Mutating a minibinder against a bacterial UPF0102 protein

The target is the bacterial UPF0102 protein ACD_51C00075G0001.

Target sequence: MTNQGENMARDFLLSKGYEILAMNFRAGQMGEVDIVCRDGDEVVFVEVKMRSGNDFGEPEEAVGLRKLAKIRRVAEIYLSQNRLEKSLWRIDVIAIKNNEIEHITID

Starting binder sequence: HRLSRRERSREEERRRVRLRGLLRLLQIELEDLQEAKARAANNSKDVAEYEEEIAEYKEAIAQVKEALQ

In silico complex, binder last:
């Protein structure tokens, strides 16, 4: 993932009134989530997907069911580490193609 | 004790939002796979691998669409 795509996604989320809590949170070997943010009372785990374009040589890993399960596990670790286990939370995907953003709520 | 009509409607709305989000994501991934397959047309091994994955995504999409009926 390029810093440009993550910066675009961060700026988009900020423009919608979200609060950024973390960028590129890594849970050791369990995985990574691109952005952690808050939408009101809800903690949101965001995966940024740059769709095929000139900025990549090879496509990134697909955001499929296996990837979503990994993100869910990383989310649970983040919530535990930050004492947010009782918080409402969800997973979103921000897909970017040709500078157009699509914000998709998954869970 | 049964959920109220408002509670049941809210639960169904959340389920449908989740399924529509999953559907859109699967459609995006399928589109990207089809484009990748087109770019790899000169390599028959790569094309076969893409075709297998494409079939899996099409089946998943069909299942989600059925759940949304």
């Amino acid at each position: 993932m390029t810093n440009q795509g993550e910066n675009m996604a961060r700026d988009f989320l900020l423009s919608k009134g979200y609060e950024i809590l973390a960028m590129n949170f890594r849970a050791g070997q369990m995985g990574e989530v691109d952005i952690v943010c808050r939408d009101g009372d809800e903690v949101v785990f965001v995966e940024v997907k740059m769709r095929s374009g000139n900025d990549f040589g090879e496509p990134e890993e697909a955001v499929g069911l296996r990837k979503l399960a990994k993100i869910r596990r990383v989310a649970e670790i983040y919530l535990s580490q930050n004492r947010l286990e009782k918080s409402l939370w969800r997973i979103d995907v921000i897909a970017i193609k040709n500078n157009e953003i699509e914000h998709i709520t998954i869970d | 004790h049964r959920l109220s009509r408002r509670e049941r409607s809210r639960e169904e709305e959340r389920r449908r939002v989740r399924l529509r989000g999953l559907l859109r994501l699967l459609q995006i991934e399928l589109e990207d796979l089809q484009e990748a397959k087109a770019r790899a047309a000169n390599n028959s091994k790569d094309v076969a691998e893409y075709e297998e994955e494409i079939a899996e995504y099409k089946e998943a999409i069909a299942q989600v669409k059925e759940a949304l009926q």

All structures and binding outcomes here are computed predictions, with no experiments behind them.

The predicted effect of I28D, the first mutation, was much weaker binding. I28, on the binder's first helix, had rested against the target's K49 and R51, and with aspartate there the binder could not be placed reliably. An acid might seem a natural partner for those basic residues, but their side chains have long hydrocarbon stems, and covering these was probably the isoleucine's job. The starting design remained the current lead.

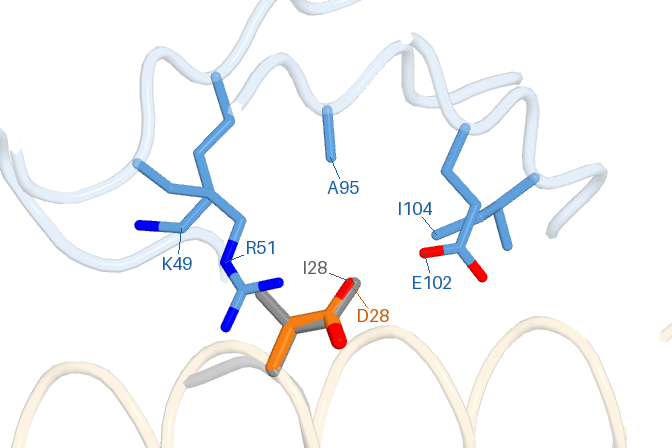
I28D overlaid on the earlier design's pose near target K49, R51 and I104, with the old side chain in gray, the new one in orange and target residues in blue. Only one of the repeated predictions is pictured each time, with dashes for its possible hydrogen bonds; the discussion ignores those that don't recur across predictions.

The D32N variant was predicted to bind less strongly than the current lead. One turn further along the helix, the binder's D32 had formed salt bridges with target K49 and R51, and the variant had no dependable docked position. Asparagine keeps nearly the same shape while removing the charge, which suggests that the charge mattered here. The aspartate stayed.

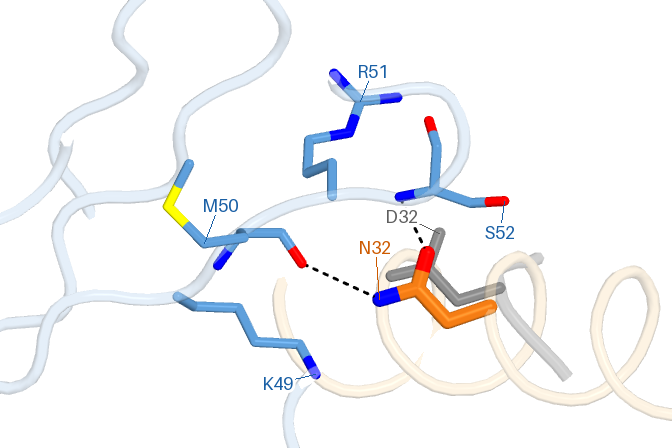
D32N beside target K49, R51 and S52.

Placing L26Y in the current lead shifted predicted binding strongly for the better. The leucine, also on the first helix, had made no consistent contact, whereas tyrosine lay against G64 and L65 in a target loop. Glycine leaves the backbone exposed, so a flat ring can plausibly sit close to it while covering the neighboring leucine. The binder's Y57 also reached L65, and its D32 and A36 met target F56, although its L25 lost touch with target I106. This variant became the current lead.

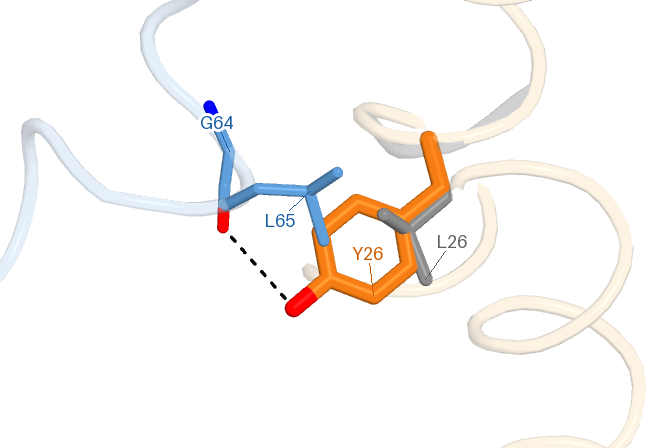
L26Y with target G64 and L65.

With L25F, binding was expected to get neither stronger nor weaker. The first-helix leucine had touched target V63 and V93. Phenylalanine kept V93 and exchanged V63 for I106, while binder Y57 picked up target G64. This hydrophobic patch apparently accepted either side chain, with no net reward for the extra bulk, and L25 was retained.

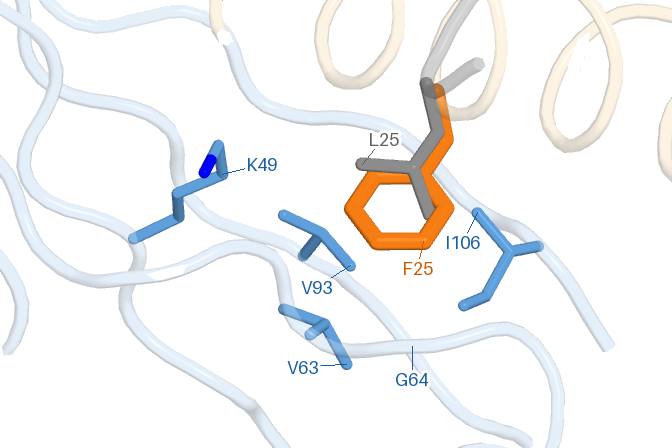
L25F among target V63, V93 and I106.

The E29R variant was predicted to bind far less strongly than the current lead. The binder's E29, on the first helix, had a salt bridge to target K49 and a hydrogen bond to the backbone of target V63. Arginine made neither and only grazed target G57, and the binder's contacts with F56 and the one from Y57 to L65 disappeared too. A long positive side chain probably suited neither the nearby lysine nor a backbone site that had been binding a carboxylate. The mutation was dropped.

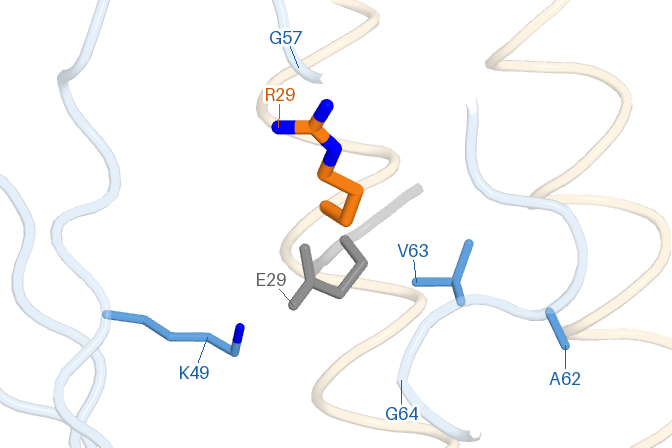
E29R near target K49, G57 and V63.

Adding R39Y left modelled binding about where it was. The arginine, late in the first helix, had no lasting partner, and tyrosine reached target F56. Binder L25 regained target I106, but binder D32 and A36 lost their own contacts with F56. The new aromatic pairing may simply have replaced existing packing, and it was not kept.

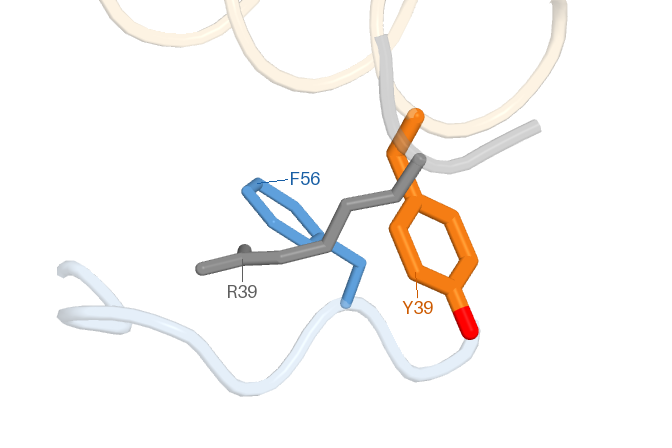
R39Y with target F56.

The predicted effect of Y57A was to weaken binding. On the binder's second helix, Y57 had leaned against target L65, while alanine made no persistent contact. Binder E29 also lost its hold on target K49, and binder D32 left F56, though L25 recovered I106. I would infer that the tyrosine helped seat the binder against the target loop, so Y57 stayed.

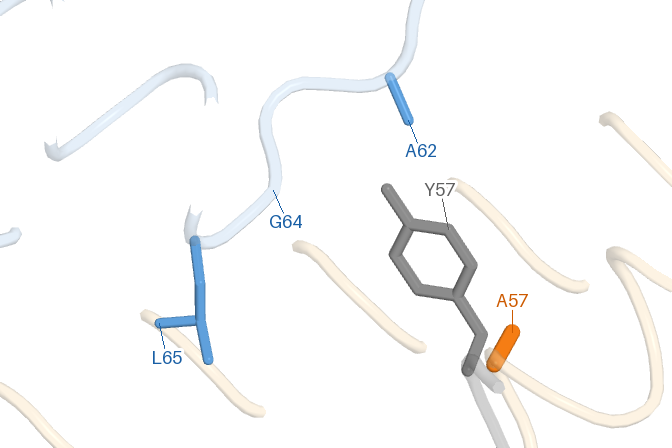
Y57A next to target A62, G64 and L65.

The L22R variant was predicted to bind more strongly than the current lead. This first-helix leucine had only brushed target L68 and I106. Arginine lay along I106, hydrogen-bonded to its backbone and formed a salt bridge with target D107, and binder L25 also returned to I106. A hydrocarbon stem with a charged, hydrogen-bonding tip seems well matched to this mixed surface. The gains evidently outweighed the nearby positive charge of target R72, the loss of the binder's E29 salt bridge to K49 and the lost F56 contacts. The current lead now carried L22R/L26Y.

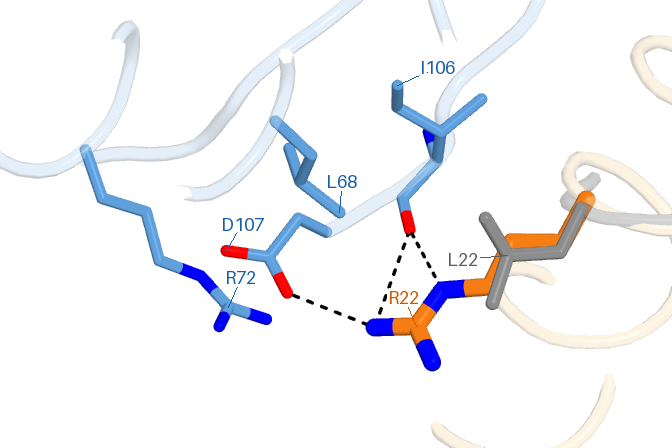
L22R with target L68, R72, I106 and D107.

Introducing R24L shifted computed binding unfavorably. The binder's R24, on the first helix, had sat close to the like-charged target R51, but it also touched target I104 and formed a salt bridge with target E102. Leucine touched both E102 and I104 without any charge pairing, and binder I28 slipped away from target K49. The salt bridge was probably worth more than relief from the repulsion, and R24 remained.

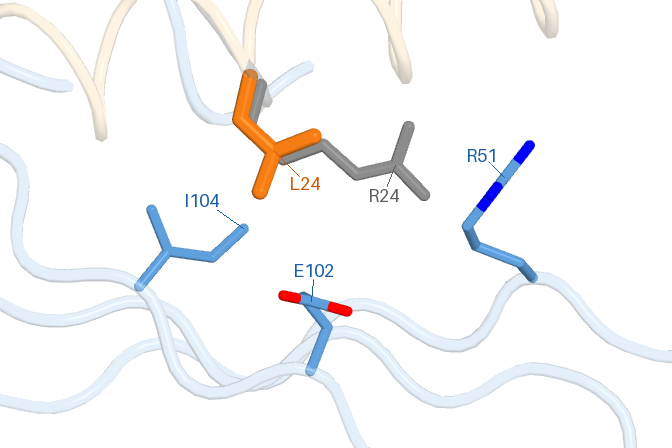
R24L among target R51, E102 and I104.

The double mutation R18F/E29D was expected to leave binding roughly unchanged. On the first helix, phenylalanine kept R18's contacts with target I106 and D107 and added T105. At binder position 29, the glutamate had touched target K49, A62 and V63 and hydrogen-bonded to the V63 backbone. Aspartate stayed against A62, made a salt bridge with K49 and bonded to the G64 backbone instead. Binder R14 also gained a salt bridge to target E42 and a hydrogen bond to the backbone of target W89. The added contacts brought no net benefit, and neither mutation was carried forward.

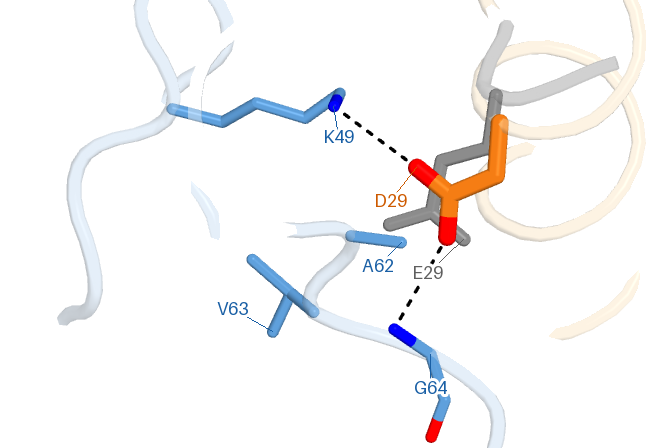
The E29D mutation of the pair, with target K49, A62, V63 and G64.

The R18H/E31R variant was modelled as binding less strongly than the current lead. Histidine touched target I106 and D107, just as R18 had. Further along the first helix, E31 had formed a salt bridge with target R51, which the new arginine hardly reached. Putting a positive charge near R51 is a plausible cause, but the two mutations could not be judged separately, and both were discarded.

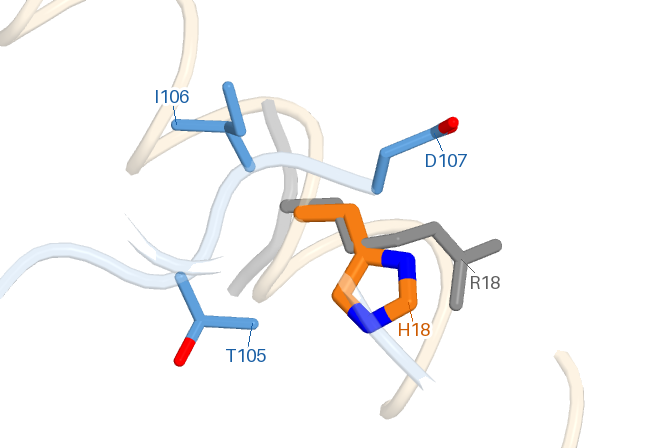
The R18H mutation of the pair, with target T105, I106 and D107.

E29D on its own left predicted binding essentially where it was. The shorter acid again made a salt bridge with target K49 and moved its backbone hydrogen bond from target V63 to G64, giving up some of the glutamate's packing. Binder E53 gained a salt bridge with target R66. Set beside E29R, this suggests that negative charge mattered more than length here, and it hints that R18F had been close to neutral too. E29 was retained.

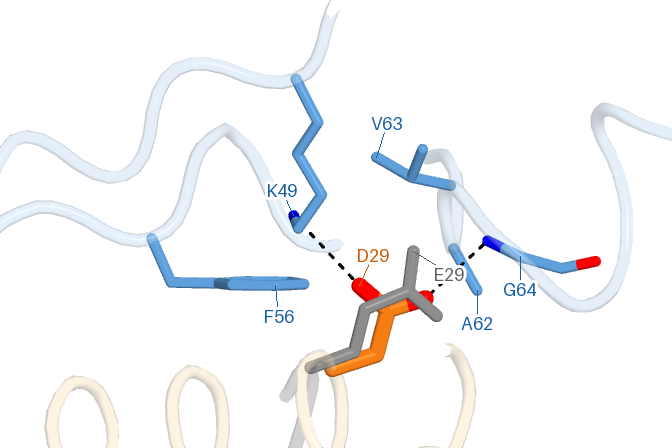
E29D alone, near target K49, V63 and G64.

The predicted effect of R18V/E52K was stronger binding. Valine touched the same target residues as R18, namely I106 and D107, and binder position 52, on the second helix, had no stable target contact before or after. The contacts therefore do not explain the gain. A compact hydrophobic side chain may have suited I106, or the charge reversal may have acted indirectly, but neither mutation was tested alone. Both joined the current lead.

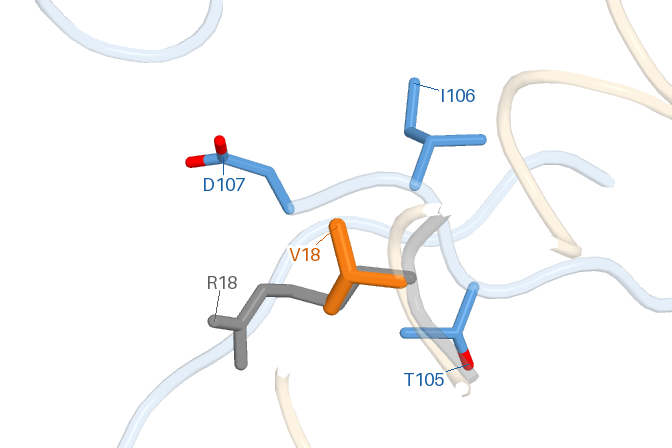
The R18V mutation of the pair, with target T105, I106 and D107.

The E31N variant was expected to bind about as strongly as the current lead. Asparagine made no regular target contact, so the glutamate's salt bridge to target R51 vanished, as did the one from binder D32 to R51. Meanwhile, binder D32 and E35 formed hydrogen bonds with target S52, which may have compensated. The E31 salt bridge thus looked dispensable, so its loss alone probably did not account for the R18H/E31R result. E31 stayed.

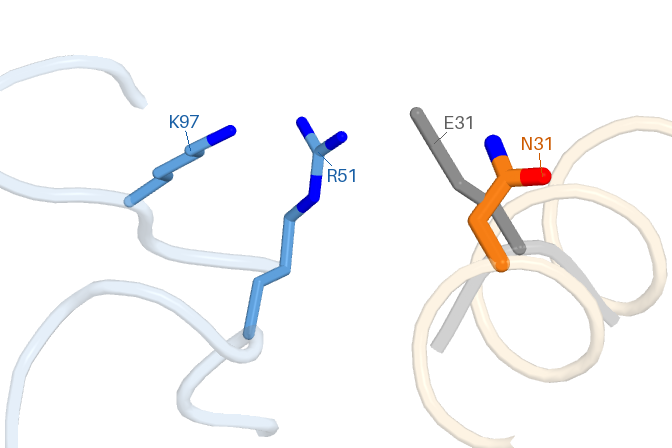
E31N with target R51 and K97.

R24Y, when added to the current lead, moved predicted binding in the weaker direction. Like leucine before it, tyrosine touched target E102 and I104 but could not replace the arginine's salt bridge to E102. Binder L25 also lost contact with target G64. With both an aliphatic and an aromatic replacement falling short, the positive charge looked like the useful feature, and R24 was kept.

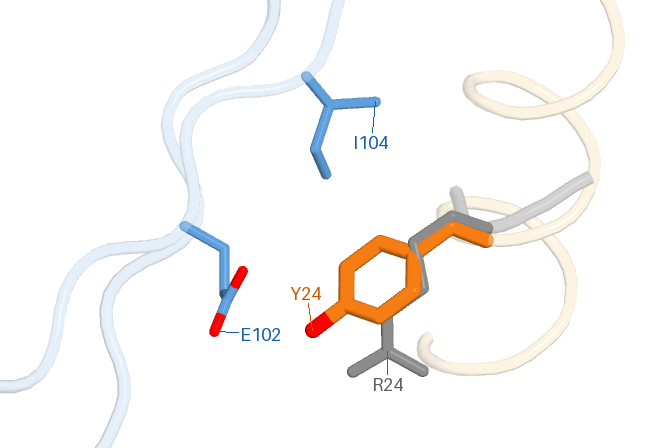
R24Y against target E102 and I104.

For V18N/Y57W, the predicted result was much weaker binding. Where binder V18 had touched target I106 and D107, asparagine touched I106 and hydrogen-bonded to its backbone. Binder R22 lost its own bond to that backbone and its salt bridge to D107, so the asparagine may have competed with it. On the second helix, tryptophan met target A62 and G64 in place of the tyrosine's partner, L65. Binder L25 lost G64, and neither a restored salt bridge from binder E29 to K49 nor closer packing of binder R24 with E102 made up the difference. Either mutation could have been responsible, and neither was kept.

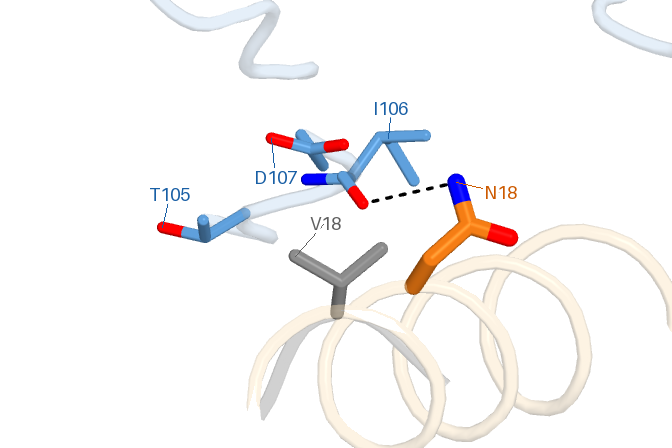
The V18N mutation of the pair, with target T105, I106 and D107.

The best design overall was R18V/L22R/L26Y/E52K, which had a confidently modelled interface and was predicted to bind far better than the start.

Final binder sequence: HRLSRRERSREEERRRVVLRGRLRLYQIELEDLQEAKARAANNSKDVAEYEKEIAEYKEAIAQVKEALQ

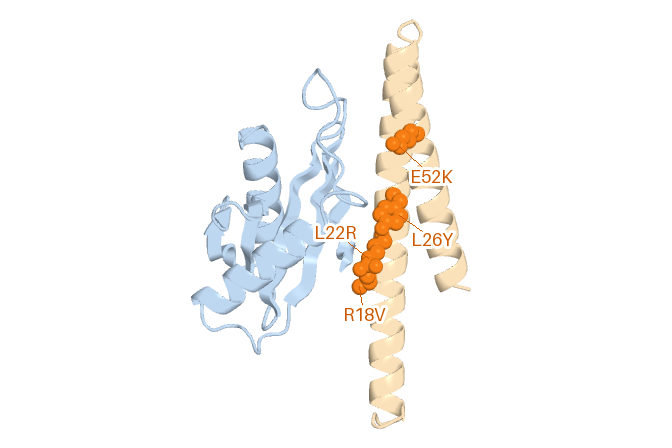
The final complex, with the target in pale blue, the binder in pale orange and the side chains that differ from the start as orange spheres.

For this target, the predictions favored a first helix that matched each patch along its path. Around target K49 and R51, that meant a hydrophobic side chain at binder position 28, aspartate at 32, and either acid at 29, where it could also bond to the loop backbone. Target V93 and its neighbors accepted leucine or phenylalanine at binder position 25. The G64 and L65 loop favored tyrosine at binder position 26, supported by Y57 from the second helix. Arginines were preferred at binder position 22, facing target I106 and D107, and at 24, facing target E102. V18 and K52 were favored as a pair, with their separate contributions unknown.

The predictions argued against an acid at binder position 28, removing the charge at 24 or 32, reversing it at 29, and trimming Y57 to alanine. R18H/E31R and V18N/Y57W were also disfavored as combinations. The binder's E31 salt bridge appeared optional, and reaching for target F56 from position 39 brought no predicted gain.